A phenylalanine in the loop at the start of the chain, the first of an adjacent pair, was the most distinctive residue of the site. The target was tRNA 2-thiouridine synthesizing protein A (TusA, sirA) from Nitrososphaerota, and the binder was a 121-residue nanobody. All structures and binding effects described here came from computation, and none was measured.

Target sequence: MNFFLKIDQSLDVKGLVCPIPVLKTKQFISKMESGQVLEISATDPASKEDIPAWANRVGHEIIEVKEEDNHLKFILRKK

Starting nanobody: QVQLQESGGGLVQPGSSLRLSCAASGFNFGWAAMAWVRQAPGKGPEWVSSISYNGLSTWYATSVKGRFSISRDNPSKTLYLQMNSLRPEDSAVYYCARQTFRRSENEKPYRGQGTQVTVSS

Residues were numbered sequentially along each chain, not by an antibody scheme, and belong to the binder unless marked as the target's. Each variant was built on the running best, initially the starting nanobody, which had no reliable predicted placement on the target.

Following W31N in CDR1, S57N in CDR2 and F101I in CDR3, the binder was predicted to bind less tightly. Neither it nor its parent could be placed with confidence, so no contacts explained the loss.

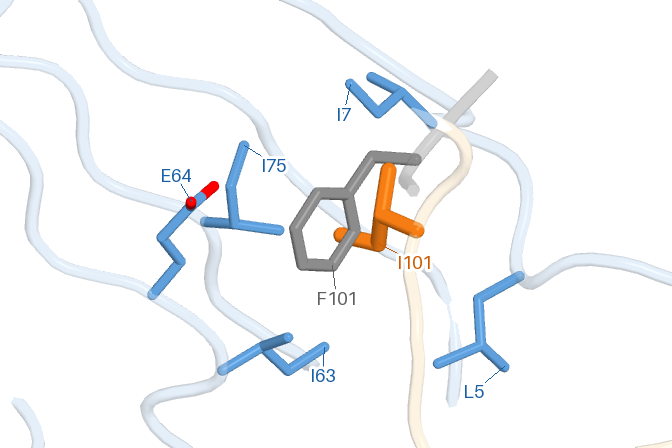
F101I with target L5, I7, I63, E64 and I75, showing the old side chain in gray, the new one in orange and target residues in blue. The close-ups each come from a single predicted structure, whose polar contacts are dashed; the discussion ignores those that don't recur across predictions.

Predicted affinity with R98S, at the base of CDR3, was compromised. The swap traded a long, charged side chain for a small polar one, but the placement stayed uncertain and the cause unclear.

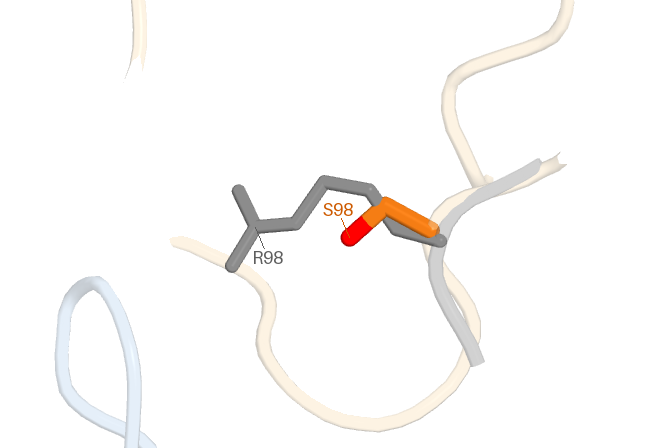
R98S, with the old binder laid onto the new pose and no target residue near enough to draw.

Binding after S57T and F101L was reduced, as modelled. Both swaps were conservative, keeping a hydroxyl at 57 and a hydrophobe at 101, and again there was no dependable interface to interpret.

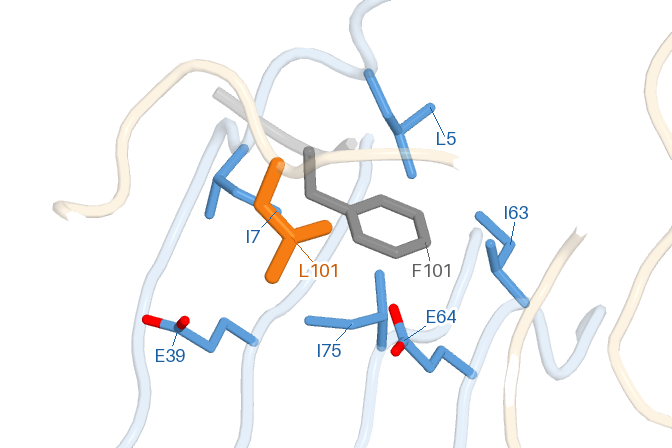
F101L with target L5, I7, E39, I63, E64 and I75.

Relative to the running best, R98L and T100W weakened the predicted association. Making CDR3 more hydrophobic in this way did not settle the binder on a site, and the starting design stayed in place.

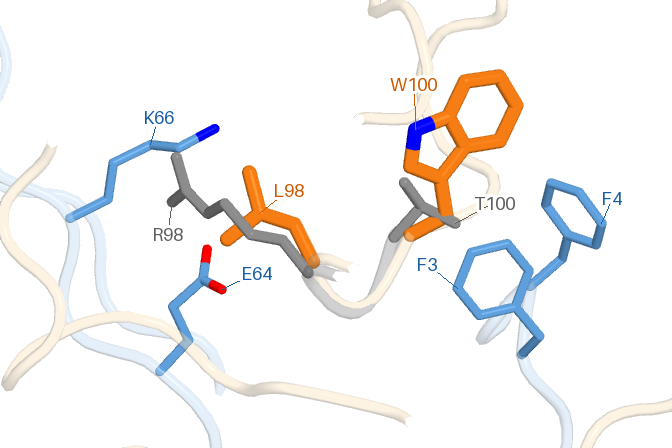
T100W and R98L with target F3, F4, E64 and K66.

W31F and R102Y were evaluated together, and the computed effect on binding was favorable. A well-defined complex appeared. In CDR1, F31 lay against target K48, V65 and E67 and made a main-chain hydrogen bond with target V65. In CDR3, Y102 rested on the target's F4, L5 and K6 strand and paired its backbone with target L5 and I7.

The two loops thus held separate target strands. Removing a positive charge beside target K6 may have helped, as may the smaller ring at 31, but neither swap was tested alone. Both were carried forward.

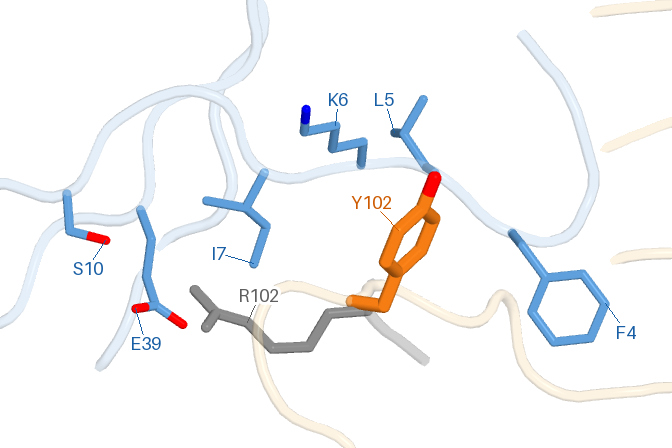
R102Y with target F4, L5, K6, I7, S10 and E39.

The binder with T100Y, F101W and Y102I was a far weaker predicted hit than the running best. T100 had paired its backbone with target F3 and L5, while F101 had sat among target L5, I7, I63, E64 and I75. The variant lost its defined placement, perhaps because larger rings crowded this stretch just as the ring at 102 was removed.

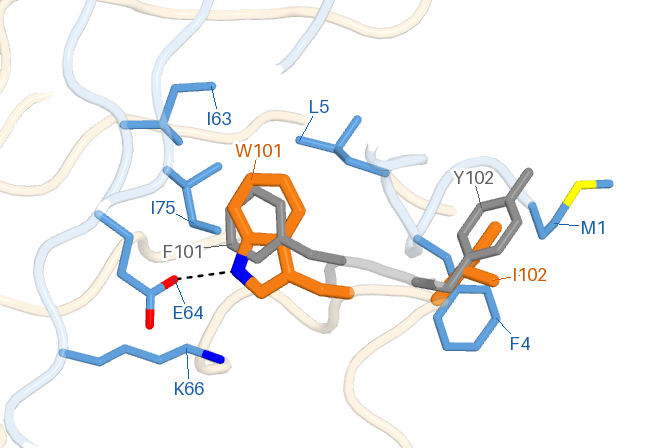
F101W and Y102I with target F4, L5, I63, E64 and I75.

Following A32K, S57N and T100I, the binder was expected to bind more tightly. A32 had only grazed target E64, whereas K32 lay against it and formed a salt bridge. N57 kept the contact with target E61. I100 retained threonine's backbone bonds and its contacts with target F3 and F4, now offering those rings a wholly nonpolar side chain.

The charge pair and the better hydrophobic match were both plausible contributors, although F31 lost touch with target K48. This variant became the running best.

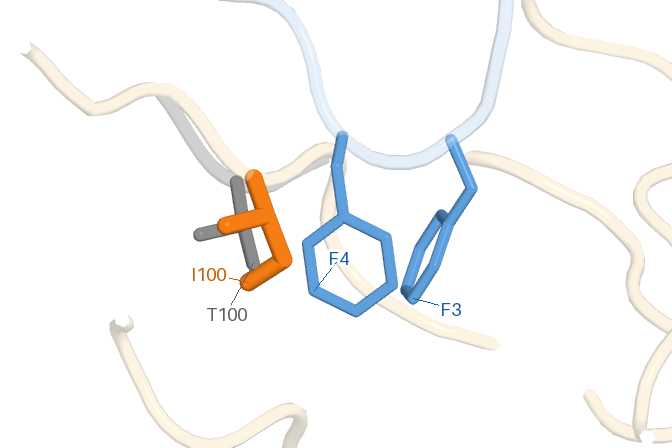
T100I with target F3 and F4.

With F101P and R103H, predicted affinity was severely compromised. R103 had touched target I7, hydrogen-bonded to target S10 and formed a salt bridge with target E39. No reliable complex remained. Histidine, shorter and mostly neutral, probably could not replace that reach and charge, and proline may have distorted the paired backbone on either side of 101.

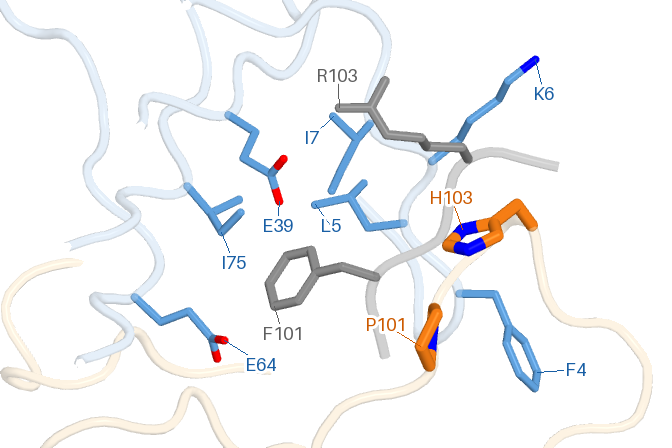
F101P and R103H laid onto the earlier design's pose, with target L5, I7, E39, E64 and I75.

Modelled binding after N57K, Y102W and P109L was reduced. K57 still touched target E61 but gained no salt bridge. W102 kept the backbone bonds yet no longer packed against target L5, and L109 in CDR3 touched target F3 where proline had also reached target F4. Elsewhere, S50 gained contact with target M1 and K32 lost its packing against target E64. Poorer coverage of the target's first strand may have caused the decline.

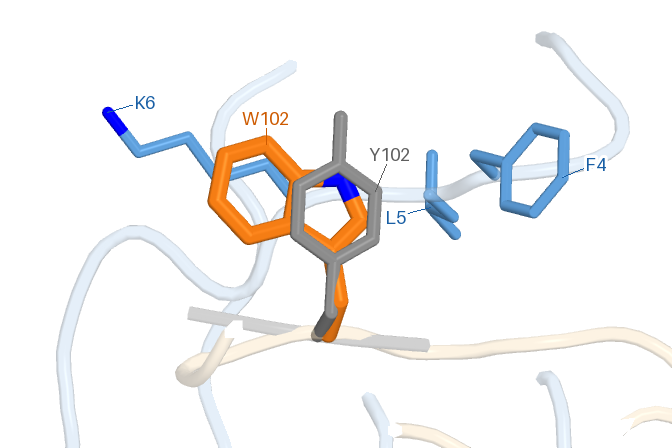
Y102W with target F4, L5 and K6.

Compared with the running best, F31K and Y53I greatly weakened the computed association. Y53 in CDR2 had covered target I62, E64 and V65 and made a backbone bond with target I63, on the same strand that F31 held. With both rings gone the binder had no clear placement, suggesting that this strand needed aromatic cover from at least one of them.

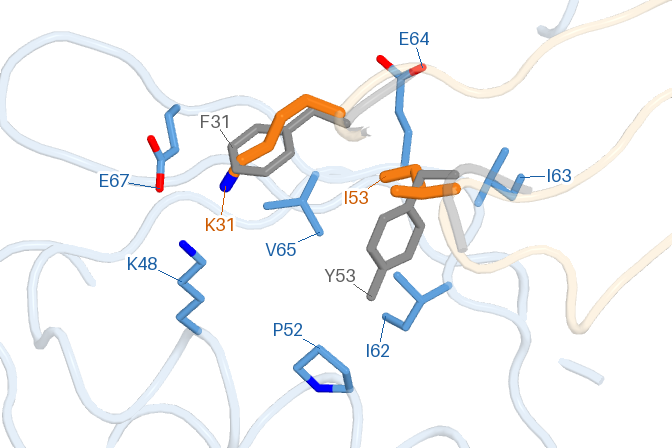
Y53I and F31K laid onto the earlier design's pose, with target K48, I62, E64, V65 and E67.

N57P was assessed alone, and the predicted effect on binding was unfavorable. P57 still touched target E61 and F31 regained target K48, while P109 lost target F4. These small shifts did not clearly explain the result, though proline may have strained CDR2.

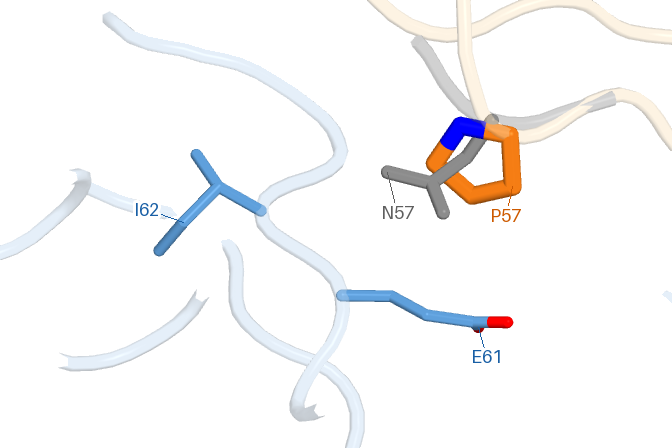
N57P with target E61 and I62.

The binder with F101I was predicted to be a far stronger hit than the running best. I101 kept the contacts with target L5, I7, E64 and I75 and gave up target I63. F31 regained target K48, and Q99 lost target M1.

The contacts alone did not account for so large a gain. A compact, beta-branched side chain may have fitted this largely aliphatic patch better and favored the extended backbone needed for strand pairing. The same swap had been in the unsuccessful first variant, with different partners and a different parent, so its value apparently depended on context. This time it was carried forward.

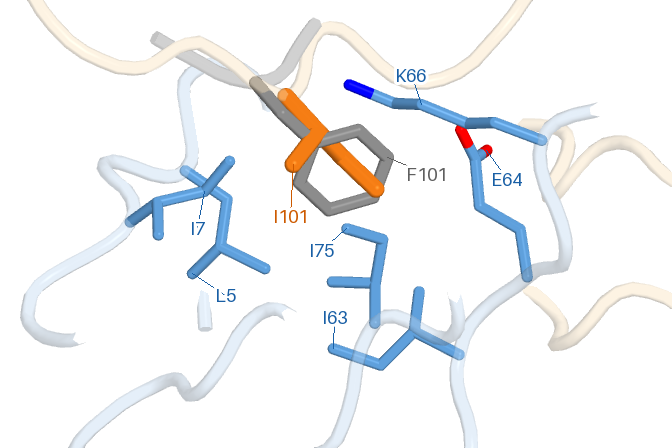
F101I with target L5, I7, I63, E64, K66 and I75.

Following I101F, Y102E and R103S, the binder was predicted to bind far less tightly. F101 recovered target I63, but reversed a swap that had helped on its own. E102 kept only a backbone bond with target L5, losing the ring's packing, and S103 touched target I7 without arginine's bonds to target S10 and E39. Each swap could have contributed to the loss.

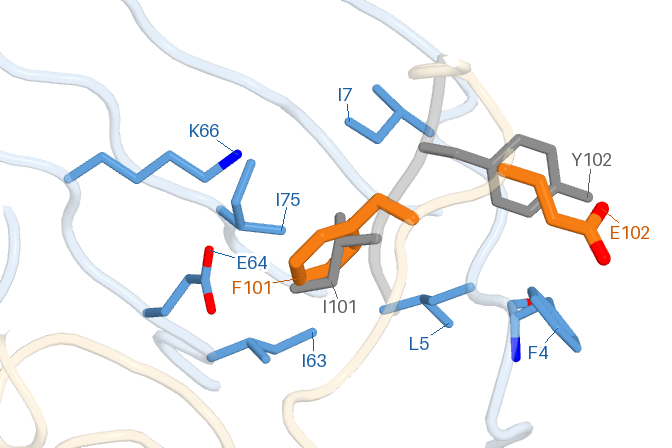
I101F and Y102E with target F4, L5, I7, I63, E64 and I75.

Computed affinity with F31P and Y53R was badly compromised. The rings that had flanked target V65 were gone, and the binder could no longer be placed reliably. Proline may have disturbed the backbone pairing at 31, and flexible arginine was probably a poor substitute for tyrosine against target I62 and V65, despite the acidic target E64 nearby.

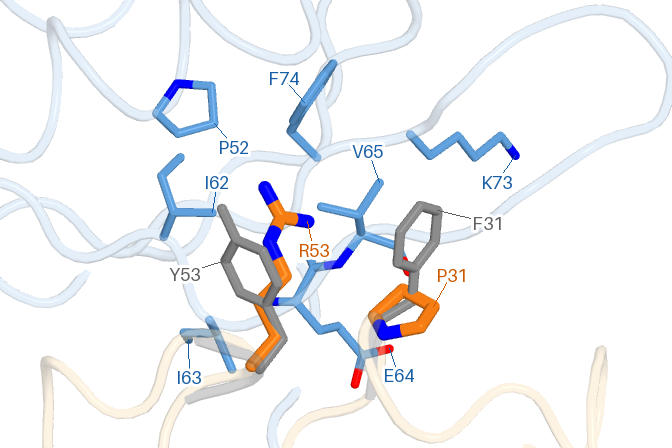
Y53R and F31P laid onto the earlier design's pose, with target P52, I62, I63, E64 and V65.

Binding after S52R and R103L was sharply reduced in the prediction, which gave no dependable complex. The small S52 in CDR2 had sat against target I63, where arginine may not have fitted. Leucine at 103 had no way to reproduce the side-chain bonds to target S10 and E39.

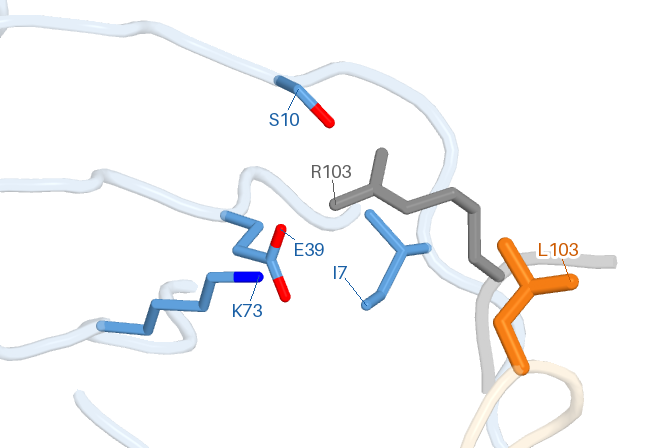
R103L laid onto the earlier design's pose, with target I7, S10, E39 and K73.

Against the running best, F31Y and A33Y greatly weakened the modelled association. A33 had lain against target I63 with its backbone hydrogen-bonded to target E64, and the variant's placement was uncertain. A bulky ring at such a close approach seemed a likely problem, although the added hydroxyl at 31 could not be ruled out.

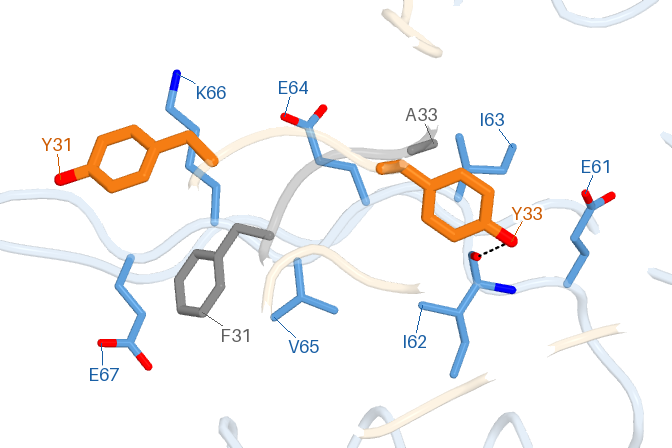
F31Y and A33Y with target residues E61 through E67.

F31W, K32S and R103S were evaluated together, and the predicted effect on binding was strongly unfavorable. W31 kept the backbone bond with target V65, but its packing shrank to target E67. S32 only brushed target E64, S103 scarcely reached target I7, and Y102 lost its packing against target L5. Losing the salt bridges to target E64 and E39 probably compounded the poorer fit.

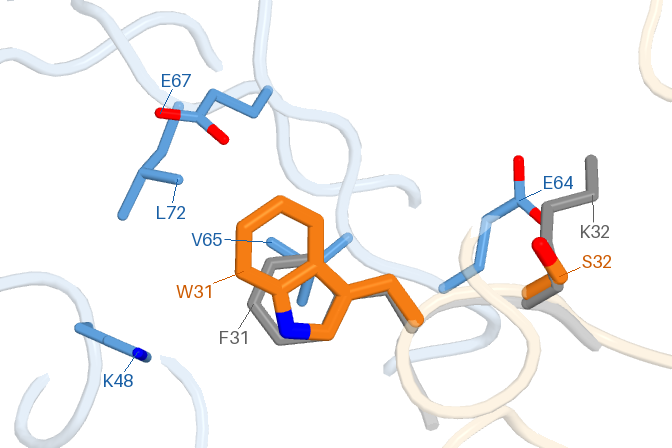
F31W and K32S with target K48, E64, V65, E67 and L72.

The binder with S50P was a much weaker predicted hit than the running best. S50 had made only glancing contact with target M1, too little to explain why the defined complex disappeared. Proline may instead have disrupted the nanobody's own strand leading into CDR2.

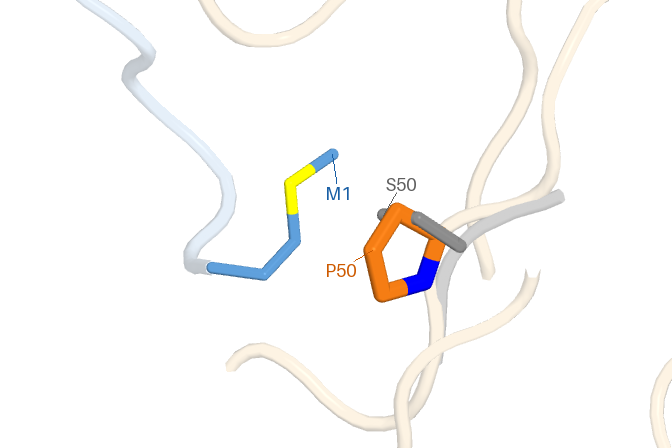
S50P laid onto the earlier design's pose, with target M1.

The best design overall was the variant made by the lone F101I swap. It carried W31F, A32K, S57N, T100I, F101I and R102Y, had a confidently modelled interface, and was predicted to bind far better than the start.

Final sequence: QVQLQESGGGLVQPGSSLRLSCAASGFNFGFKAMAWVRQAPGKGPEWVSSISYNGLNTWYATSVKGRFSISRDNPSKTLYLQMNSLRPEDSAVYYCARQIIYRSENEKPYRGQGTQVTVSS

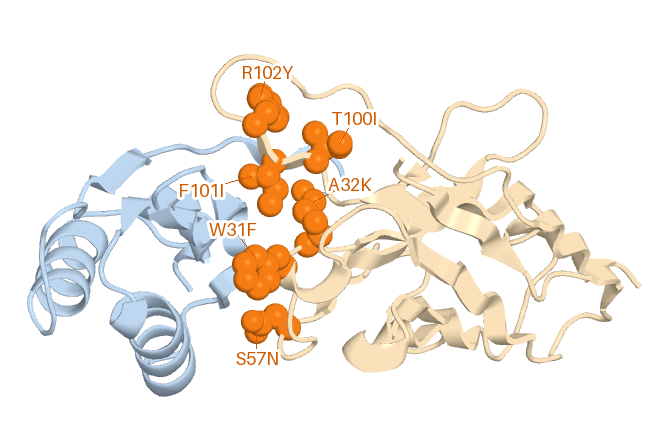
The whole final complex, with the target in pale blue, the binder in pale orange and side chains that differ from the start as orange spheres.

The predictions favored a binder that paired its backbone with two stretches of the target. Along target F3 to I7, they favored isoleucine at 100 against the phenylalanines, isoleucine at 101 in the aliphatic patch, tyrosine at 102 across the strand, and arginine at 103 reaching target S10 and E39. Target F3 was also surrounded by A35, V37, W47, A97, Q99 and P109. Along target E61 to E67, they favored phenylalanine at 31, tyrosine at 53, lysine at 32 opposite target E64, and small residues at 33 and 52 against target I63, with N57 and W59 meeting target E61.

Among the gains, only that of I101 was isolated, so most of these preferences rested on grouped swaps. With that caution, the predictions argued against proline at 31, 50, 57 or 101, against larger side chains at 31, 33, 52, 101 or 102, and against giving up the rings at 31, 53 and 102 or the positive charges at 32 and 103.